# Nanobody design against a Pleosporineae chitin-binding protein

The target was a chitin-binding type-1 domain-containing protein from the fungal suborder Pleosporineae, possibly just one domain of it.

Target sequence: MTCLGSTFGDCCSQYGYCGSSSGHCGTGCQSGFGNCDAPPAPGNICNVEGFANKAEYYASSYNLVDATDVSTCAALCLAEVACNSYLFNPGLQNCAYLMQSLSQGEFIAAAGTNQFFWDRACAEATTA

Starting binder, a 122-residue nanobody: QVQLVESGGGSVQPGGSLRLSCVVSGYISSIDYVGWFRQVPGKGLEWVSGIQTYSGGTYYADSVKGRFTISQDNAKNTVYLQMNSLKPEDTAMYYCAAFDLLLFFSREFAYWGKGTQVTVSS

Backbone model:
């Protein structure tokens, strides 16, 4: 279904292949199914495993919700005008949506955290 | 309080090896991930490698795969980074960090060491 959490890379190309190259993350990238470079390379982070390096980021959460995929918190984030990011934890089958953006949280990409993060714009792009 | 102390940094020629150690002490029962990070002055912090402390799963940035190996010795509360085939591009201050990633509402979820310098000079 998605390139989120894939060991091949988090970007879903226009052809549906997962990877981390510019051919996967750039023009034609499917932001609803993975992380994408915004054209041309906006600062938005979509489906990137890691963590936020500020505890205040996590304290800005609206709620922690049981979920089998990220779409639950993407939708909840869009329903909250002040929501600027969301995350999914596949191992715990939960997600959260938060007031702070990943930039405000000083996000750091890192593998093996089993937590995947999106800026709000990632959800907005998929609803177009 | 969780405390981390890095050691093992130094200067080495290209192609050489170093082994970094990160000793984790204090109340550590909630720590579920330990990572190595590096920073070149004037640039952002870069994740290098991580280990899930309970499962033993290991992870590497593409730039270090095949050259670096992360491991843990739970009896010594120590995480190691074996760095082989070092390149000038690996020159950086290396930090270890310990994380409690399961508690979204914890105010102290990440703990950092002070860093150890690695210099690879041609």
């Amino acid at each position: 279904m998605t390139c989120l959490g894939s060991t091949f890379g988090d970007c879903c190309s226009q052809y549906g292949y997962c990877g981390s190259s510019s051919g996967h993350c750039g023009t034609g990238c499917q932001s609803g199914f993975g992380n994408c470079d915004a054209p041309p390379a906006p600062g938005n982070i979509c489906n990137v495993e890691g963590f936020a390096n500020k505890a205040e980021y996590y304290a800005s959460s609206y709620n922690l919700v049981d979920a089998t995929d990220v779409s639950t918190c993407a939708a909840l984030c869009l329903a909250e005008v002040a929501c600027n990011s969301y995350l999914f934890n596949p191992g715990l089958q939960n997600c959260a949506y938060l007031m702070q953006s990943l930039s405000q949280g000083e996000f750091i990409a890192a593998a093996g955290t089993n937590q995947f993060f999106w800026d709000r714009a990632c959800a907005e792009a998929t609803t177009a | 309080q969780v405390q981390l102390v890095e050691s093992g940094g130094g200067s080495v020629q290209p192609g050489g090896s170093l082994r970094l150690s990160c000793v984790v002490s204090g109340y550590i029962s909630s720590i579920d991930y330990v990572g190595w990070f590096r920073q070149v002055p004037g640039k952002g912090l870069e994740w290098v490698s991580g280990i899930q402390t309970y499962s033993g799963g290991t992870y590497y940035a593409d730039s270090v795969k095949g050259r670096f190996t992360i491991s843990q010795d739970n009896a010594k509360n120590t995480v190691y980074l074996q760095m082989n085939s070092l390149k000038p591009e690996d020159t950086a201050m290396y930090y270890c960090a310990a994380f409690d990633l399961l508690l979204f509402f914890s105010r102290e979820f990440a703990y950092w060491g002070k860093g150890t310098q690695v210099t690879v000079s041609s």

The largely nonpolar site included the target's helical Ala55 and Tyr58, strand residues Leu64, Leu87 and Ala96, and loops around Phe51 and from Ile108 to Gln115. Numbering was sequential along each chain, with no antibody scheme.

No binder here was made or assayed; all structures and binding effects were computed. Each step made one or more swaps in the template, the best design up to that point, and was compared with it.

## Step 1: Y33S

The binder's Tyr33, in CDR1, lay against target Ala111, Gly112 and Thr113 and hydrogen-bonded to the Ala111 backbone. Serine was expected to reduce affinity sharply. No reliable binding arrangement emerged, perhaps because serine kept a hydroxyl but lacked the ring that carried it to the loop.

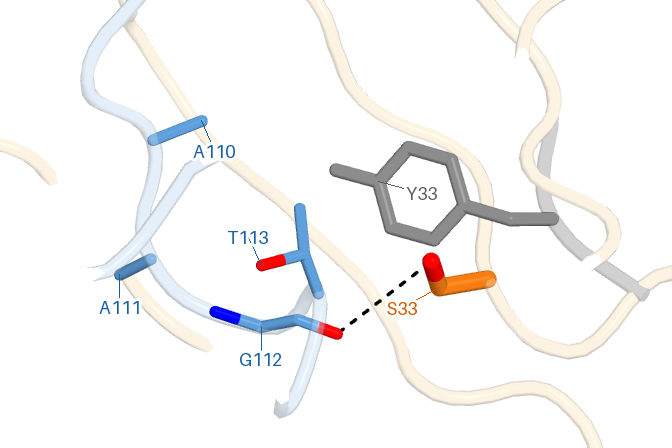
Y33S near target Ala110 to Thr113, with the old side chain gray, the new one orange and target residues blue. Each close-up shows one of several predicted models, with close polar atoms joined by dashes; the text counts only contacts that most of the models share.

## Step 2: Y59P

In CDR2, Tyr59 rested on target Ala111 and Gly112. This swap was expected to reduce affinity. Proline touched only Ala111, though binder Phe37 picked up target Ala110. A short residue that constrains the backbone may have covered the loop poorly.

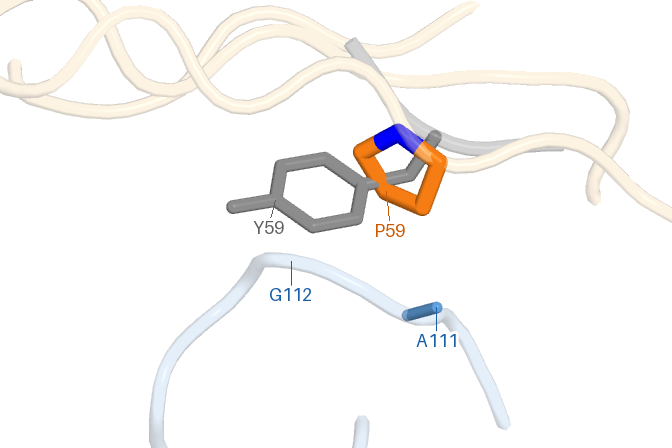
Y59P beside target Ala111 and Gly112.

## Step 3: Y33H

Histidine replaced the tyrosine that bonded to target Ala111. A large reduction in affinity was expected, and the complex could not be modelled with confidence. Histidine can donate a hydrogen bond, but its smaller ring probably fell short.

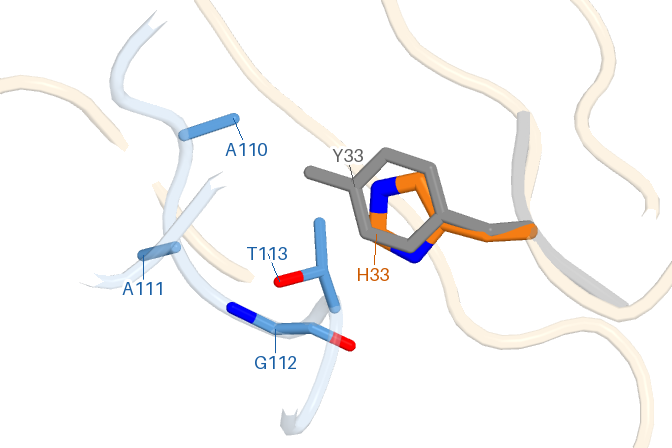
Y33H overlaid on the template's pose, near target Ala110 to Thr113.

## Step 4: Y33R

Arginine took Tyr33's place against target Ala111 to Thr113. It was expected to reduce affinity greatly, and the binder's placement became uncertain. Arginine had the length, but a flexible, charged chain likely suited this uncharged loop less than a rigid ring.

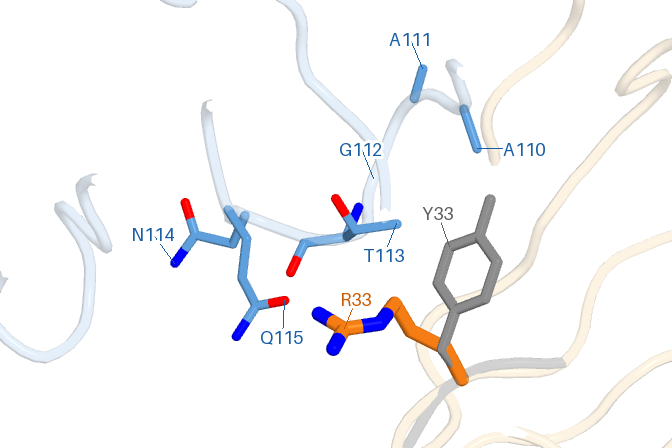
Y33R overlaid on the template's pose, near target Ala110 to Gln115.

## Step 5: Y59T

Threonine replaced the binder's Tyr59, which covered target Ala111 and Gly112. Affinity was expected to fall. Thr59 touched Ala111 and hydrogen-bonded to its backbone, but that bond apparently did not compensate for a much shorter side chain.

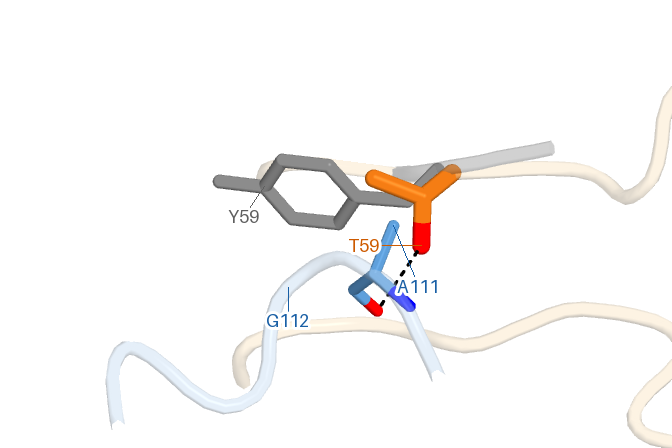
Y59T beside target Ala111 and Gly112.

## Step 6: Y33F

This swap removed only the hydroxyl from Tyr33, the binder residue bonded to the target's Ala111 backbone. The expected loss of affinity was large, with no dependable model of the complex. Since the ring remained, the hydroxyl's hydrogen bond seemed central to positioning the binder.

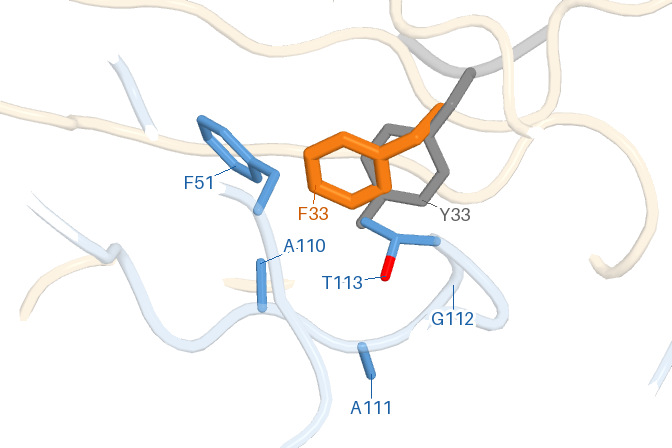
Y33F with target Phe51 and Ala110 to Thr113.

## Step 7: Y33N+F109L

Tyr33 contacted target Ala111 to Thr113, while Phe109, in CDR3, lay along target Ala52 to Ala55 and Tyr58. The pair was expected to reduce affinity severely, and no convincing pose was found. Losing Tyr33 could have sufficed, leaving the leucine's effect unknown.

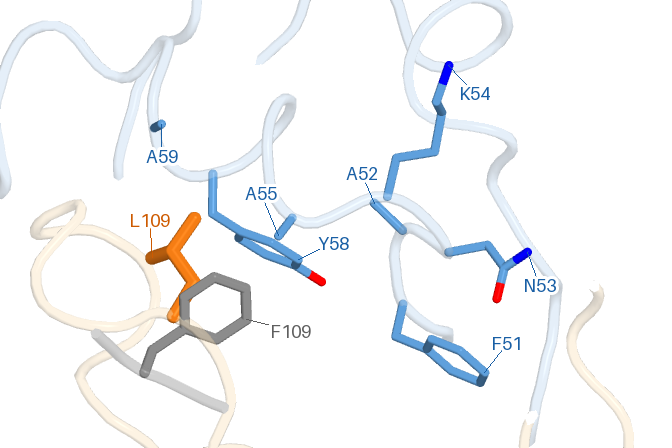
F109L near target Phe51 to Ala55 and Tyr58.

## Step 8: F104W

The CDR3 residue Phe104 sat among target Tyr58, Leu64, Leu87 and Gln115. Tryptophan was expected to leave affinity about the same. It kept those neighbours and added Ala96, while binder Trp112 lost its hydrogen bond to target Asn53. The gain and loss may have cancelled.

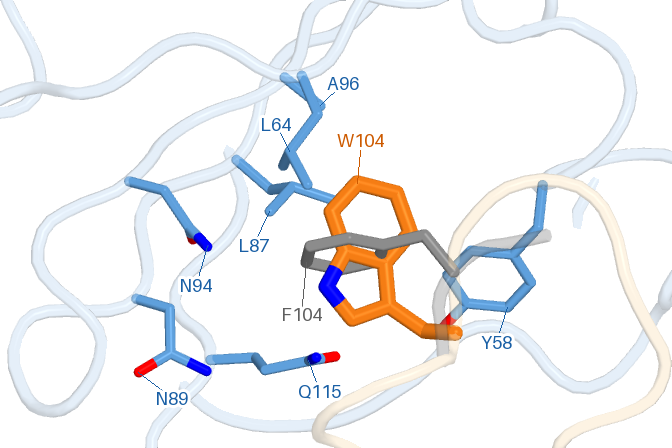
F104W among target Tyr58, Leu64, Leu87, Ala96 and Gln115.

## Step 9: F105Y

Next along CDR3, Phe105 touched target Ser61. Little change in affinity was expected from tyrosine. Tyr105 instead met target Leu64 and hydrogen-bonded to its backbone, and binder Leu45 reached target Ile108. The new bond may only have repaid the cost of taking a hydroxyl out of water.

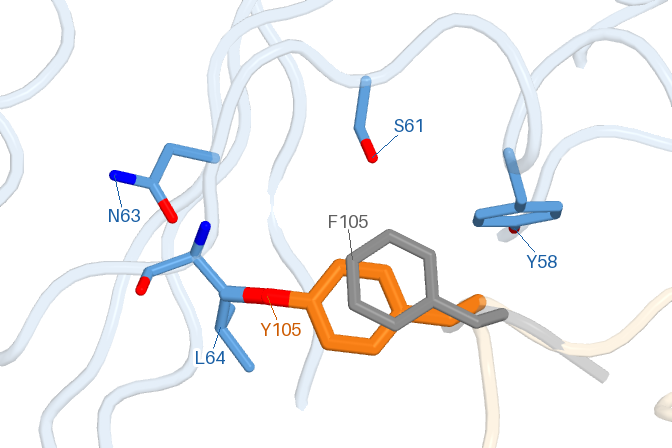
F105Y near target Tyr58, Ser61 and Leu64.

## Step 10: Y33Q+Q52F

The binder's Tyr33 and its CDR2 residue Gln52 hydrogen-bonded to the backbones of target Ala111 and Gly112, respectively. Swapping both was expected to reduce affinity drastically. No trustworthy arrangement remained, plausibly because both original bonds were gone, though Gln52's share could not be separated.

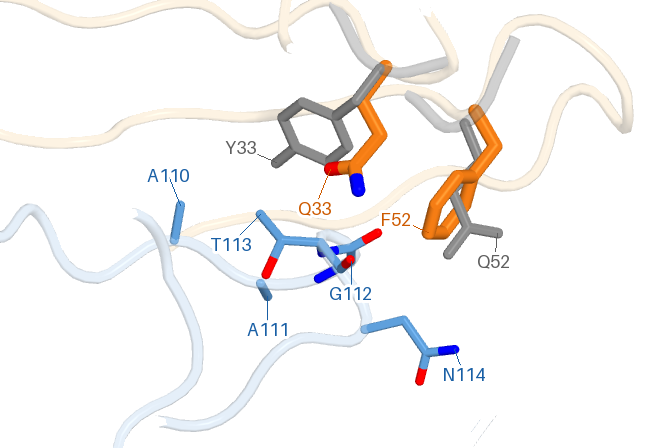
Y33Q+Q52F overlaid on the template's pose, near target Ala110 to Asn114.

## Step 11: A110V

The binder's own Ala110, in CDR3, had no consistent contact with the target. Valine was expected to enhance affinity, and this variant became the template. Val110 only grazed target Asn53. However, binder Leu45 gained target Ile108 and Phe109 gained target Phe51, while Phe104 lost target Leu64. The added bulk may have helped indirectly, by settling CDR3.

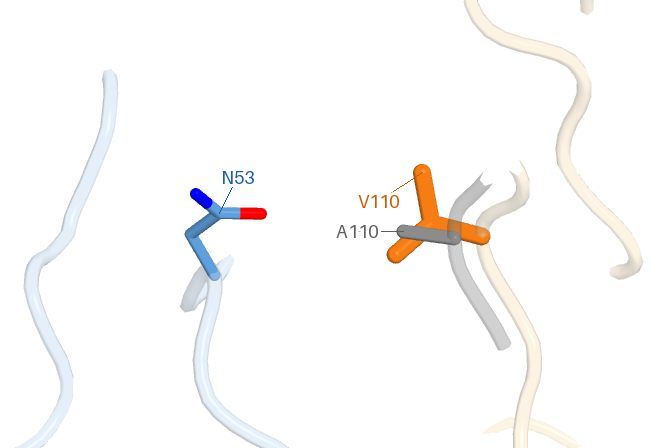
The binder's A110V swap beside target Asn53.

## Step 12: F99Y

Phe99, in CDR3, leaned on target Phe51. Tyrosine there was expected to reduce affinity. It still touched Phe51, but binder Leu45, Phe105 and Phe109 lost target Ile108, Ala96 and Phe51, respectively. A larger, more polar side chain may have fitted this greasy spot badly.

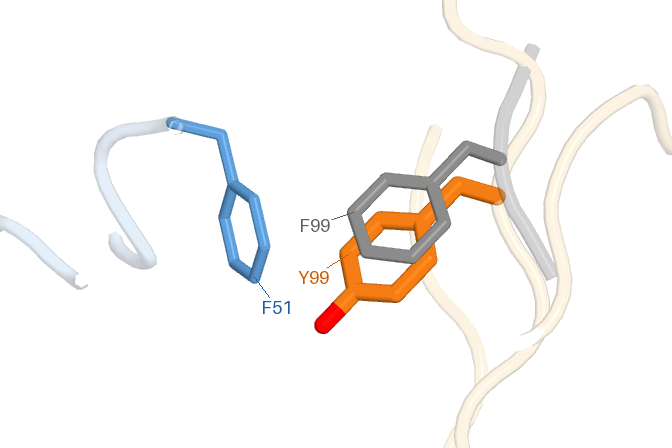
F99Y beside target Phe51.

## Step 13: F99L

Leucine replaced the binder's Phe99 against target Phe51. An enhancement of affinity was expected, so F99L joined A110V in the template. Leu99 kept Phe51, and framework residues Phe37 and Trp112 gained target Ala110 and Ile108, respectively. The contacts lost in step 12 vanished here too, so they hardly explained that result. A smaller nonpolar residue perhaps let the framework sit closer.

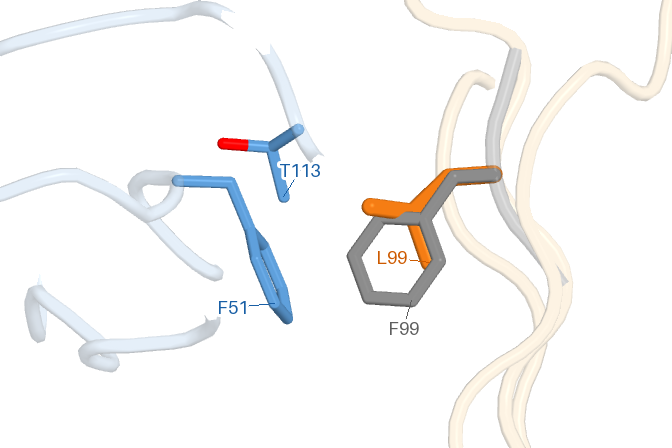
F99L near target Phe51 and Thr113, with the previous binder overlaid on the new pose.

## Step 14: F104I

In this template, Phe104 touched target Tyr58 and Leu64. With isoleucine, affinity was expected to stay roughly level. Ile104 kept only Tyr58, and binder Leu102 lost target Leu92. The patch seemed to accept nonpolar side chains of varied size.

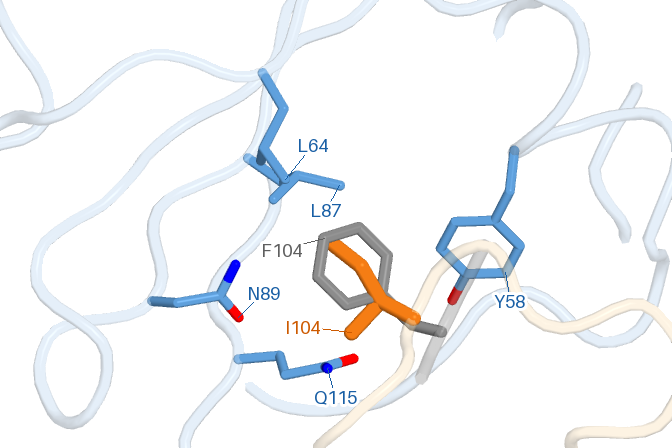
F104I near target Tyr58, Leu64 and Leu87.

## Step 15: Y33P+F104M

These swaps replaced Tyr33, on target Ala111 to Thr113, and Phe104, on target Tyr58 and Leu64. Together they were expected to reduce affinity steeply, and the binder could not be placed reliably. Proline, offering neither aromatic ring nor hydroxyl, was the likelier cause, although methionine was never tried alone.

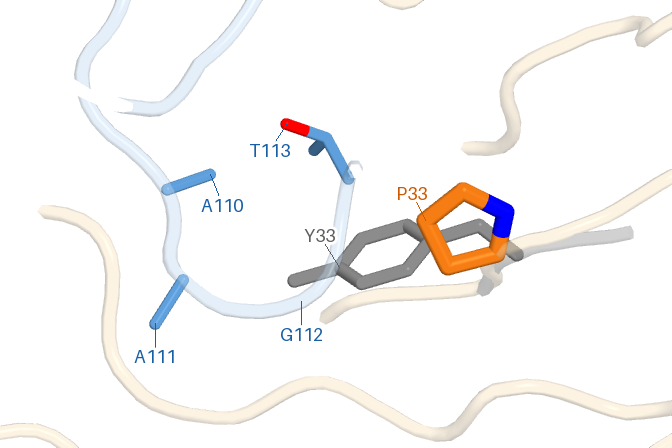
Y33P overlaid on the template's pose, near target Ala110 to Thr113.

## Step 16: L102T

Leu102, in CDR3, contacted target Leu92. Threonine was expected to make no clear difference to affinity. It made no lasting target contact, and binder Phe104 lost target Tyr58. The leucine pairing probably contributed little.

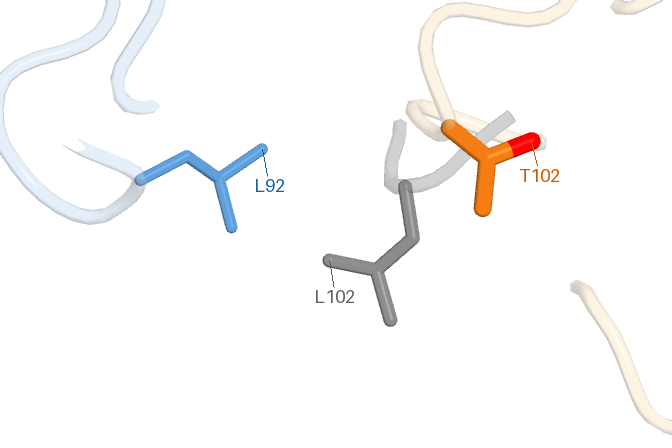
L102T near target Leu92.

## Step 17: Y59R+F109K

The binder's Tyr59 covered target Ala111 and Gly112, and its Phe109 now lay on target Ala55 and Tyr58. The two swaps were expected to enhance affinity, and both entered the template. The binder shifted: Arg59 touched Ala111, Lys109 kept Ala55 and Tyr58, and Phe104 gained target Ser61 and Ala96.

Both new residues have long carbon chains that could lie on the target while their charges stay in water. The contacts did not clearly explain the gain, and neither swap could be credited alone.

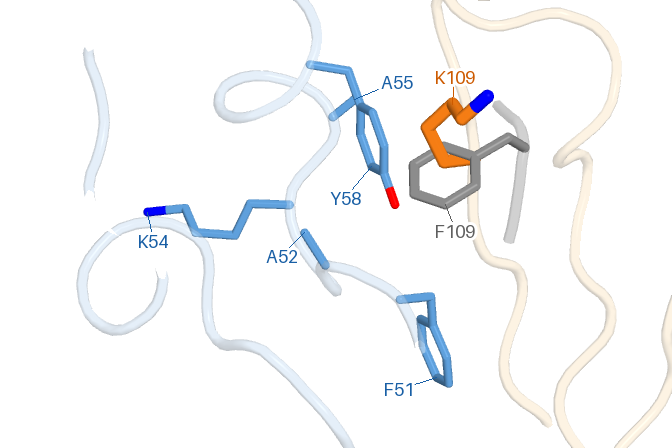
F109K near target Phe51, Ala55 and Tyr58.

## The resulting design

The best design carried Y59R+F99L+F109K+A110V. It was expected to have far higher affinity than the starting nanobody, and its interface was predicted with confidence.

Final sequence: QVQLVESGGGSVQPGGSLRLSCVVSGYISSIDYVGWFRQVPGKGLEWVSGIQTYSGGTRYADSVKGRFTISQDNAKNTVYLQMNSLKPEDTAMYYCAALDLLLFFSREKVYWGKGTQVTVSS

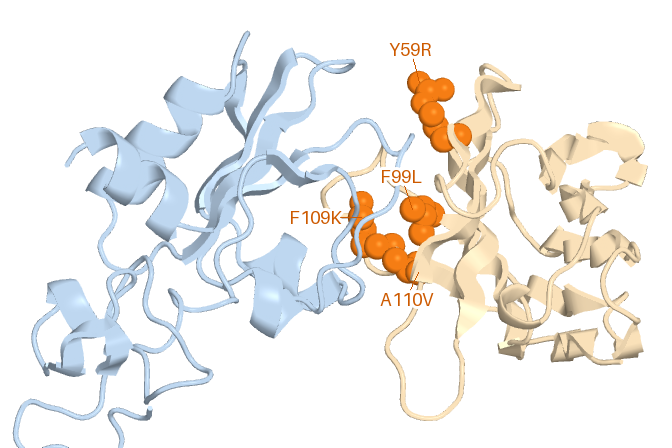
The whole final complex, with the target pale blue, the binder pale orange and side chains that differ from the start as orange spheres.

## What the target wanted from a binder

Above all, the predictions favored tyrosine at binder position 33, with its ring on target Ala111 to Thr113 and its hydrogen bond to the Ala111 backbone. Binder Gln52 bonded to neighbouring Gly112 and Trp47 lay on the same loop, though neither was swapped alone.

Around target Phe51, the models favored nonpolar packing from binder Leu99 and Val110, which touched Phe51 in the final complex, alongside framework Phe37 and Trp112. Long side chains suited binder positions 59 and 109, with arginine and lysine favored as a pair. Position 104, facing target Tyr58, accepted phenylalanine, tryptophan or isoleucine, while 102 and 105 each tolerated a more polar residue.

The predictions argued against proline or threonine at binder position 59, tyrosine at 99 and, most strongly, every replacement tried for Tyr33.